# Editing a nanobody against NOP2/Sun RNA methyltransferase 5

The target was NOP2/Sun RNA methyltransferase 5, from Boreoeutheria.

Target sequence, possibly a single domain: MALYAAAAAVLAGVESRQGSIKGLVYASSFQNVKQLYALVCETQRYSAVLDSVIASAGLLRAEKQLRPHLAKVLVYELLLGRGFRGGGGRWKPSSCW

Starting nanobody, numbered sequentially rather than by an antibody scheme: QVQLVESGGGLVQAGGSLRLSCVVSGSISSNYKMGWYRQAPGKQRELVAAILSDGDTYYVDSVKGRFTISKDNAKKTVYLQMNSLKPEDTADYFCNLNYQDYYPYTVWGQGTQVTVSS

Backbone model:
């Protein structure tokens, strides 16, 4: 959960113009910079699809306390990330780095 | 236990240069991030520059082109070369170590003061 919360915080910070993805990742308290950076970048890469899935499932209406950025990170992990492909996948830093 | 010892701070006139050193004692993971943070009076500590064990680096915009972070693995030392110093660079500078593997580990140095006079 620390990873997903950190990724959501980076996404929120980018939206609020607090910094670049790389800057917010390096400033994050989450220890694994490359893992966090890859998750943020992949979540952004699929943002339109994730927004569509969240809206179609009514997720934010059903889970009113769930923050939108966290919802997007969690749905990414469920559908495209570790939950779908199993553990151990290596992120490609150069695709967003 | 890992310890970080900073040195190289001091008083310098605007436009001048300083080189900060951070010597690492003890054995550390091969997968780490090291960096320099700074804290001016009344402000929160902020990241200045960072370097990963693989050599990847990051700089905040206010120091890009003026500061360079580097490392010497044989000496277990991380450097911050600070050129074209400005009064707004005045702060306590802290070295930081974070492991990038399964076991969270964070170490801070005691800090070295940099004062840039106009």
């Amino acid at each position: 959960m620390a990873l997903y919360a950190a990724a959501a915080a980076v996404l929120a910070g980018v939206e609020s113009r607090q910094g670049s993805i790389k800057g917010l990742v390096y400033a994050s308290s989450f220890q694994n910079v490359k893992q966090l950076y890859a998750l943020v970048c992949e979540t952004q890469r699929y943002s339109a699809v994730l927004d569509s899935v969240i809206a179609s499932a009514g997720l934010l209406r059903a889970e009113k306390q769930l923050r939108p950025h966290l919802a997007k990170v969690l749905v990414y992990e469920l559908l495209l990330g570790r939950g779908f492909r199993g553990g151990g996948g290596r992120w490609k830093p150069s695709s967003c780095w | 236990q890992v310890q970080l010892v900073e040195s190289g701070g001091g008083l310098v006139q605007a436009g001048g240069s300083l080189r900060l050193s951070c010597v690492v004692s003890g054995s550390i993971s091969s997968n780490y991030k090291m960096g320099w943070y700074r804290q001016a009076p009344g402000k929160q500590r902020e990241l200045v520059a960072a370097i990963l064990s693989d050599g990847d680096t990051y700089y905040v915009d206010s120091v890009k082109g003026r500061f360079t972070i580097s490392k010497d693995n044989a000496k277990k030392t991380v450097y911050l070369q600070m050129n074209s110093l400005k009064p707004e660079d005045t702060a306590d500078y802290f070295c930081n170590l974070n492991y990038q593997d399964y076991y969270p580990y964070t170490v801070w140095g005691q800090g070295t003061q940099v004062t840039v006079s106009s």

All structures and binding outcomes here were computed, and none was measured.

## The binder's loops around target Tyr26

Round 1 applied Ala50Leu/Pro104Thr/Tyr105Thr to the starting design, the first parent. Binder Ala50, in CDR2, lay against target Tyr26, while Pro104 and Tyr105, in CDR3, only grazed target Gln31. Predicted binding deteriorated sharply, and the parent was kept. No reliable complex emerged. Leucine may have crowded Tyr26, or losing proline may have loosened CDR3.

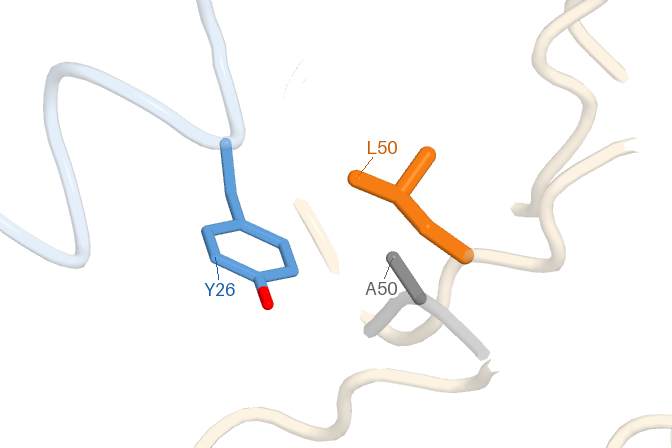
Ala50Leu beside target Tyr26, with the old side chain gray, the new one orange and target residues blue. Dashes in these pictures mark polar contacts in a single prediction; the text follows the consensus of the predictions, so the two can differ.

Round 2 tried Lys33Ser/Leu52Tyr. Binder Lys33, in CDR1, rested on target Tyr26 and Val33, and Leu52, in CDR2, on target Tyr26 and Lys34. Modelled binding went down steeply, so both edits were dropped. The variant had no dependable pose. Serine lacks lysine's reach and tyrosine needs more room than leucine, so either could have spoiled the fit.

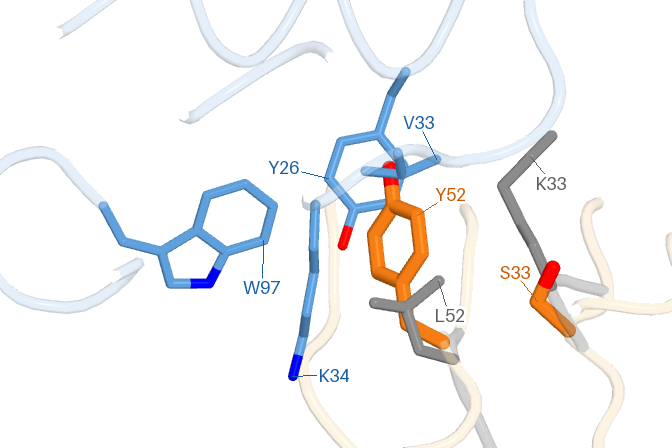
Lys33Ser/Leu52Tyr laid onto the parent's pose, with target Tyr26, Val33, Lys34 and Trp97.

Round 3 made the single edit Leu52Thr, again replacing the leucine that touched target Tyr26 and Lys34. The predicted interface was plausibly more stable, and this variant became the parent. The pose shifted, placing Thr52 against target Val33. Binder Lys33 gained hydrogen bonds to the backbone of target Tyr26 and Ser28, and contact with Gln31. In exchange, binder Asp56, Thr57 and Gln100 lost hydrogen bonds to target Tyr26, Lys22 and the Gln31 backbone, respectively. The shorter side chain probably let the binder settle where Lys33 was better used.

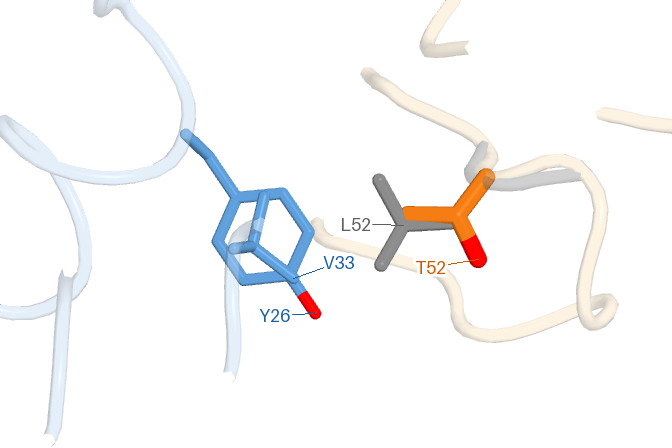
Leu52Thr with target Tyr26 and Val33, the old binder laid onto the new pose.

Round 4 tested Asp56Tyr/Tyr58His in CDR2. Binder Asp56 formed a salt bridge with target Lys34, and Tyr58 covered the helical target residues Lys22, Gly23 and Tyr26. Binding appeared greatly diminished in the prediction, and the parent stood. No trustworthy pose was found. The edits removed a charge pair and shrank an aromatic surface together, so their costs could not be separated.

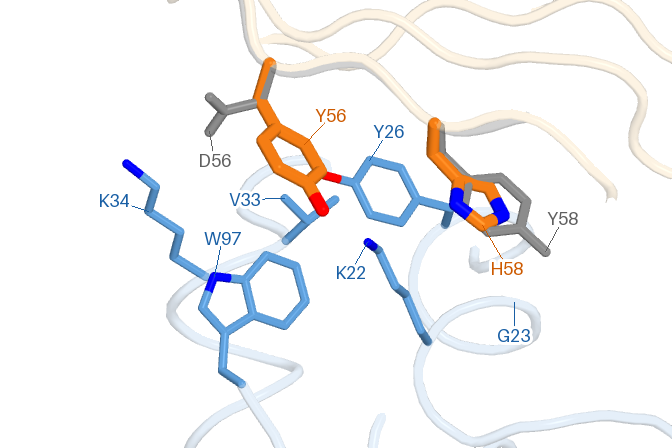
Asp56Tyr/Tyr58His laid onto the parent's pose, with target Lys22, Gly23, Tyr26, Val33, Lys34 and Trp97.

## Polar contacts from target Gln31 to Lys34

Round 5 introduced Asn31Glu/Tyr105Glu. Binder Asn31, in CDR1, brushed target Gln31 and Asn32, while Tyr105 had no persistent contact. The model suggested enhanced recognition of the target, and both edits were carried forward. Binder Glu31 lay against both target residues and hydrogen-bonded to Asn32, whereas Glu105 remained unengaged. Glutamate's extra reach offered a likely explanation, although neither edit was tested alone.

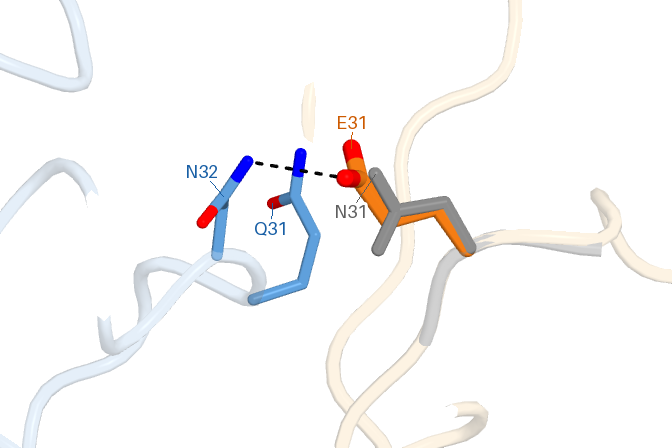
Asn31Glu with target Gln31 and Asn32.

Round 6 made Asp56His alone, at the binder's salt bridge to target Lys34. Versus the parent, this variant was predicted to be the weaker binder, and it was set aside. His56 still touched Lys34 and hydrogen-bonded to it. Histidine is mostly neutral, however, so the result suggested that the negative charge supplied something a hydrogen bond could not replace.

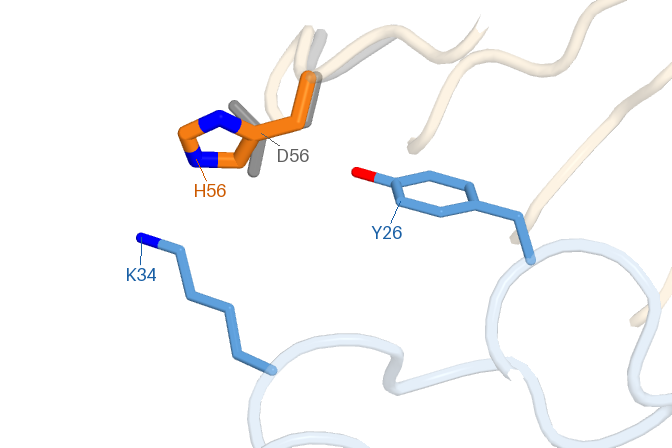
Asp56His with target Tyr26 and Lys34.

Round 7 combined Tyr32Phe/Tyr99Ser, in CDR1 and CDR3. Both binder tyrosines made only glancing contact with target Gln31. Computed binding deteriorated, and neither edit was kept. The new residues stayed just as peripheral. Binder Gln100 gained contact with target Phe30 and Gln31, including a hydrogen bond from its own backbone to the latter, while binder Glu31 stopped resting on target Asn32. These mixed changes did not clearly explain the decline.

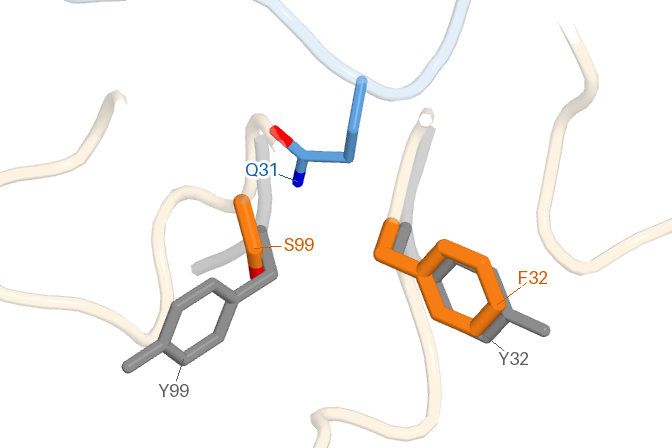
Tyr32Phe/Tyr99Ser with target Gln31.

## CDR1 and the target loop

Round 8 tried Tyr32Thr/Lys33Val/Pro104Met. Binder Tyr32 skimmed target Gln31, and Pro104 touched target Ala2. Binder Lys33 hydrogen-bonded to the backbone of target Tyr26 and Ser28 while lying along Tyr26, Gln31 and Val33. Predicted binding fell a long way, leaving the parent in place. The binder docked differently, with its Val33 on target Ala48 and Ser52, its Met104 on target Asp51 and Ala55, and its Thr32 without a lasting partner. Valine's side chain cannot donate hydrogen bonds, which may have helped release the original site.

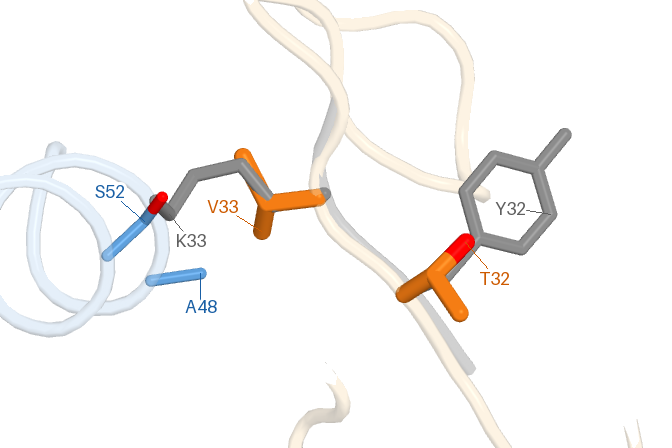
Tyr32Thr/Lys33Val with target Ala48 and Ser52, the old binder laid onto the new pose.

Round 9 tested Glu31Asp/Tyr32Phe/Lys33Arg. Binder Glu31 touched target Gln31 and hydrogen-bonded to Asn32, Tyr32 grazed target Gln31, and Lys33 held the target backbone at Tyr26 and Ser28. The modelled interface was plausibly far less stable, and the edits were discarded. No convincing pose remained. Conserving charge had not sufficed, perhaps because aspartate was too short or arginine's broad tip fitted poorly where lysine's amine had been.

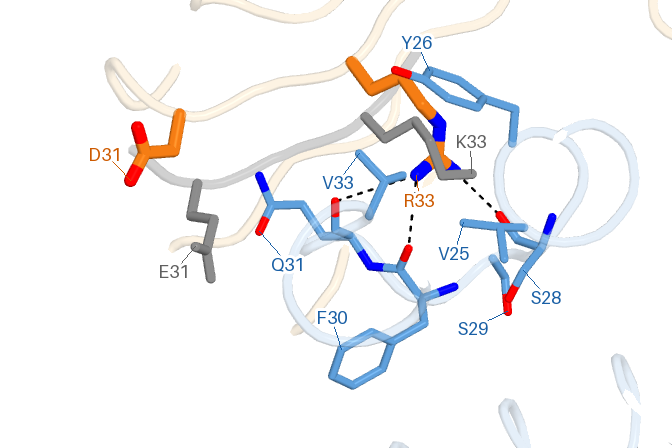
Glu31Asp/Lys33Arg with target Val25, Tyr26, Ser28, Ser29, Phe30, Gln31 and Val33.

## The target helix at Lys22, Gly23 and Tyr26

Round 10 applied Tyr58Asp/Tyr99Phe/Gln100Phe. Binder Tyr58 lay across target Lys22, Gly23 and Tyr26, while Tyr99 brushed target Gln31 and Gln100 hydrogen-bonded to it. In the model, binding appeared severely diminished, so the parent was retained. The binder could not be placed with confidence. Likely costs included the lost ring at position 58 and the lost polar group at position 100.

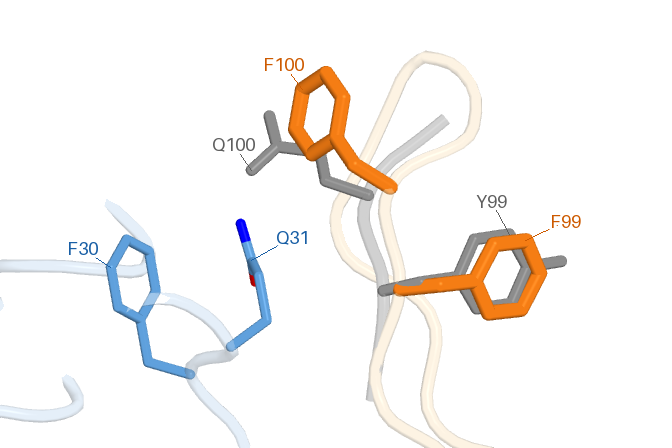
Tyr99Phe/Gln100Phe laid onto the parent's pose, with target Phe30 and Gln31.

Round 11 made Ala50Ser/Tyr58Leu/Tyr99Arg. Binder Tyr58 covered the target helix, while Ala50 and Tyr99 lightly touched target Tyr26 and Gln31, respectively. The model suggested that these edits strongly hindered recognition, and they were not kept. No credible complex formed. Leucine is hydrophobic but lacks a flat face, which may have mattered, though the other edits could also have contributed.

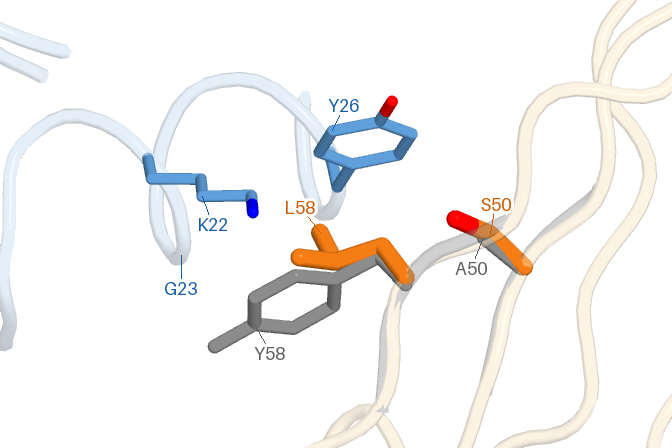
Ala50Ser/Tyr58Leu laid onto the parent's pose, with target Lys22, Gly23 and Tyr26.

Round 12 tried Glu31His/Tyr58Gln/Gln100Leu. Binder Glu31 and Gln100 hydrogen-bonded to target Asn32 and Gln31, respectively, and Tyr58 sat on the helix. This variant was predicted to be a much weaker binder than the parent, which stayed. Its pose was unresolved. With the loop and helix contacts disturbed together, no single cause could be assigned.

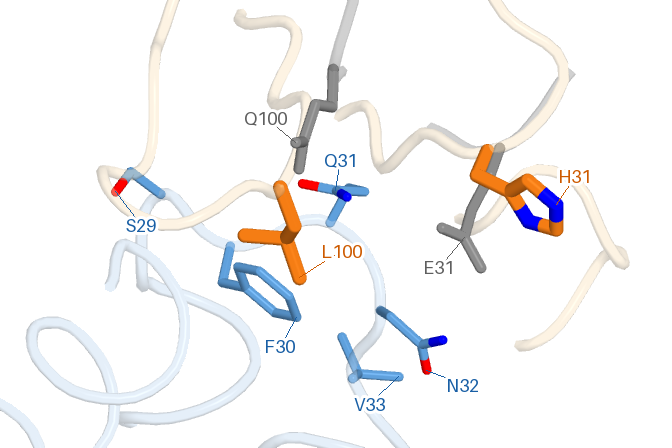
Glu31His/Gln100Leu laid onto the parent's pose, with target Ser29, Phe30, Gln31, Asn32 and Val33.

Round 13 made Tyr58Glu alone, replacing the binder ring that lay on target Lys22, Gly23 and Tyr26. Predicted binding deteriorated drastically, and the edit was dropped. Although glutamate might in principle have paired with Lys22, no reliable pose appeared. Glycine has no side chain, so Gly23 probably left a shallow surface better covered by a broad ring than by a flexible, charged group.

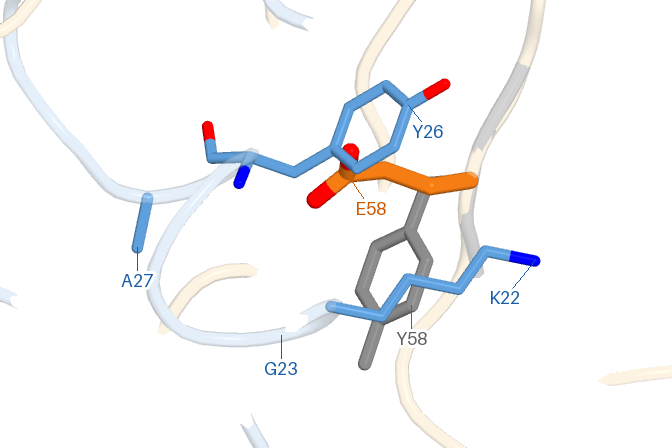
Tyr58Glu laid onto the parent's pose, with target Lys22, Gly23, Tyr26 and Ala27.

Round 14 paired Glu31His/Tyr58Val, changing the binder's hydrogen-bonding partner for target Asn32 and its ring on the helix. Computed binding went far down, and the parent was unchanged. The docking was again uncertain. Valine was probably too small to span the helical patch, although histidine's share of the loss was unknown.

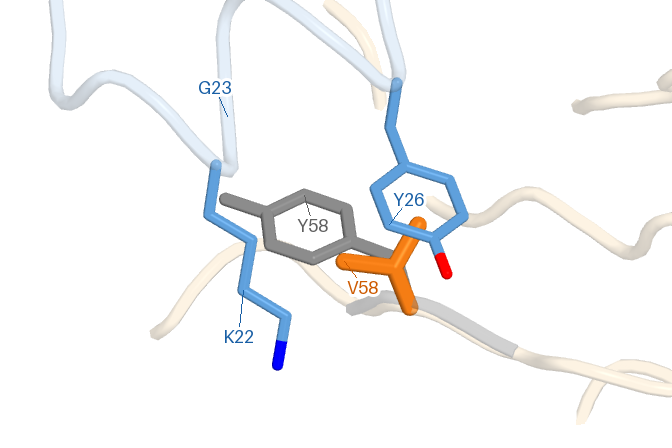
Tyr58Val laid onto the parent's pose, with target Lys22, Gly23 and Tyr26.

## CDR1 and CDR3 around target Ser29 and Gln31

Round 15 tested Lys33Leu/Asn98Leu. Binder Lys33 bonded to the target backbone at Tyr26 and Ser28, and Asn98, in CDR3, rested on target Ser29 and Gln31. The predicted interface was plausibly much less stable, so both edits were abandoned. No well-defined complex was obtained. Leucines could offer bulk, but presumably left the loop's polar groups without partners.

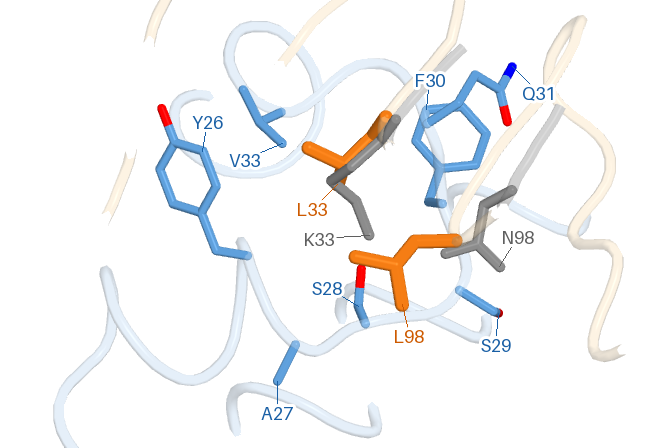
Lys33Leu/Asn98Leu laid onto the parent's pose, with target residues Tyr26 through Gln31 and Val33.

Round 16 introduced Glu31Gln/Ala50Leu/Asn98Ala. Binder Glu31 engaged target Gln31 and Asn32, Ala50 grazed target Tyr26, and Asn98 touched target Ser29 and Gln31. Modelled binding appeared diminished, and the parent was kept. The binder moved elsewhere, its new Gln31 touching target Gly89 and hydrogen-bonding to that residue's backbone. Binder Leu50 lay on target Tyr46 and Leu80, and Ala98 just reached Tyr46. These contacts apparently did not compensate for leaving the original site.

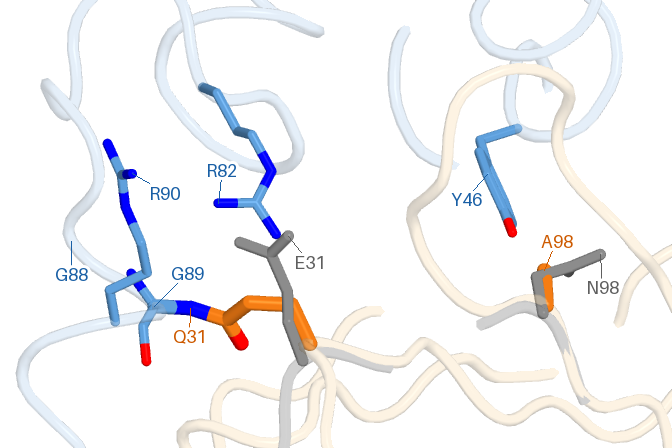
Glu31Gln/Asn98Ala with target Tyr46, Arg82, Gly88, Gly89 and Arg90, the old binder laid onto the new pose.

Round 17 made Tyr32Phe/Gln100Asn/Thr106Ser. Binder Tyr32 brushed target Gln31, Gln100 hydrogen-bonded to it, and Thr106, in CDR3, skimmed target Ser29. The model suggested enhanced recognition, and all three edits were kept. The backbone of binder Phe32 now hydrogen-bonded to target Gln31, while Asn100 had no lasting contact and Ser106 stayed marginal. Binder Glu31 lost its contacts, but Asp101 gained contact with target Phe30 and hydrogen bonds to the backbone and side chain of target Gln31. Shortening residue 100 may have made room for Asp101, though no edit was isolated. Since Phe32 had also appeared in poorer variants, its context probably mattered.

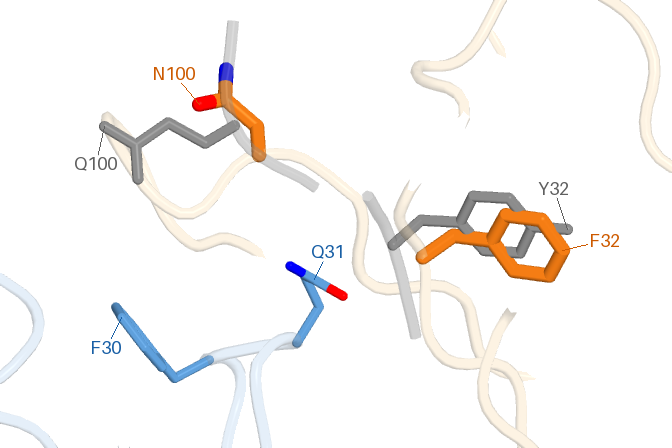
Tyr32Phe/Gln100Asn with target Phe30 and Gln31.

## The whole interface

The round 17 variant was the best overall, carrying Asn31Glu/Tyr32Phe/Leu52Thr/Gln100Asn/Tyr105Glu/Thr106Ser. Its interface was confidently modelled, and its predicted binding was far better than that of the starting design.

Final sequence: QVQLVESGGGLVQAGGSLRLSCVVSGSISSEFKMGWYRQAPGKQRELVAAITSDGDTYYVDSVKGRFTISKDNAKKTVYLQMNSLKPEDTADYFCNLNYNDYYPESVWGQGTQVTVSS

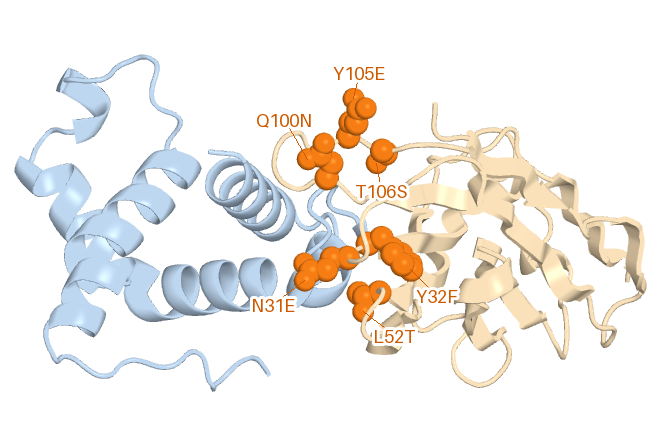
The final complex, with the target pale blue, the binder pale orange and side chains that differ from the start as orange spheres.

On the target's helical surface, the predictions favored an aromatic ring, binder Tyr58, across Lys22, Gly23 and Tyr26. They also favored a negative charge, binder Asp56, opposite target Lys34, and a compact side chain, binder Thr52, against target Val33. Binder Ala50 and framework Leu47 added packing on target Tyr26, and framework Tyr37 hydrogen-bonded to the backbone of target Ala27.

Along the target loop, the predictions favored polar groups able to reach the backbone. Binder Lys33 bonded to target Tyr26 and Ser28, Asn98 to target Ser29, and Asp101 to target Gln31 and Asn32. The backbone of binder Phe32 also held target Gln31, and Pro104 rested on target Ala2 and Ser29. The side-chain hydrogen bonds of binder residues 31 and 100 proved dispensable once Asp101 engaged the loop.

The clearest things to avoid, each shown by a single edit, were trading binder Tyr58 for an acid, giving up the charge of Asp56, and keeping the bulkier leucine at position 52. Every variant that replaced binder Lys33, Ala50 or Asn98 also fared worse, though always alongside other edits, so the predictions more tentatively favored keeping those as well.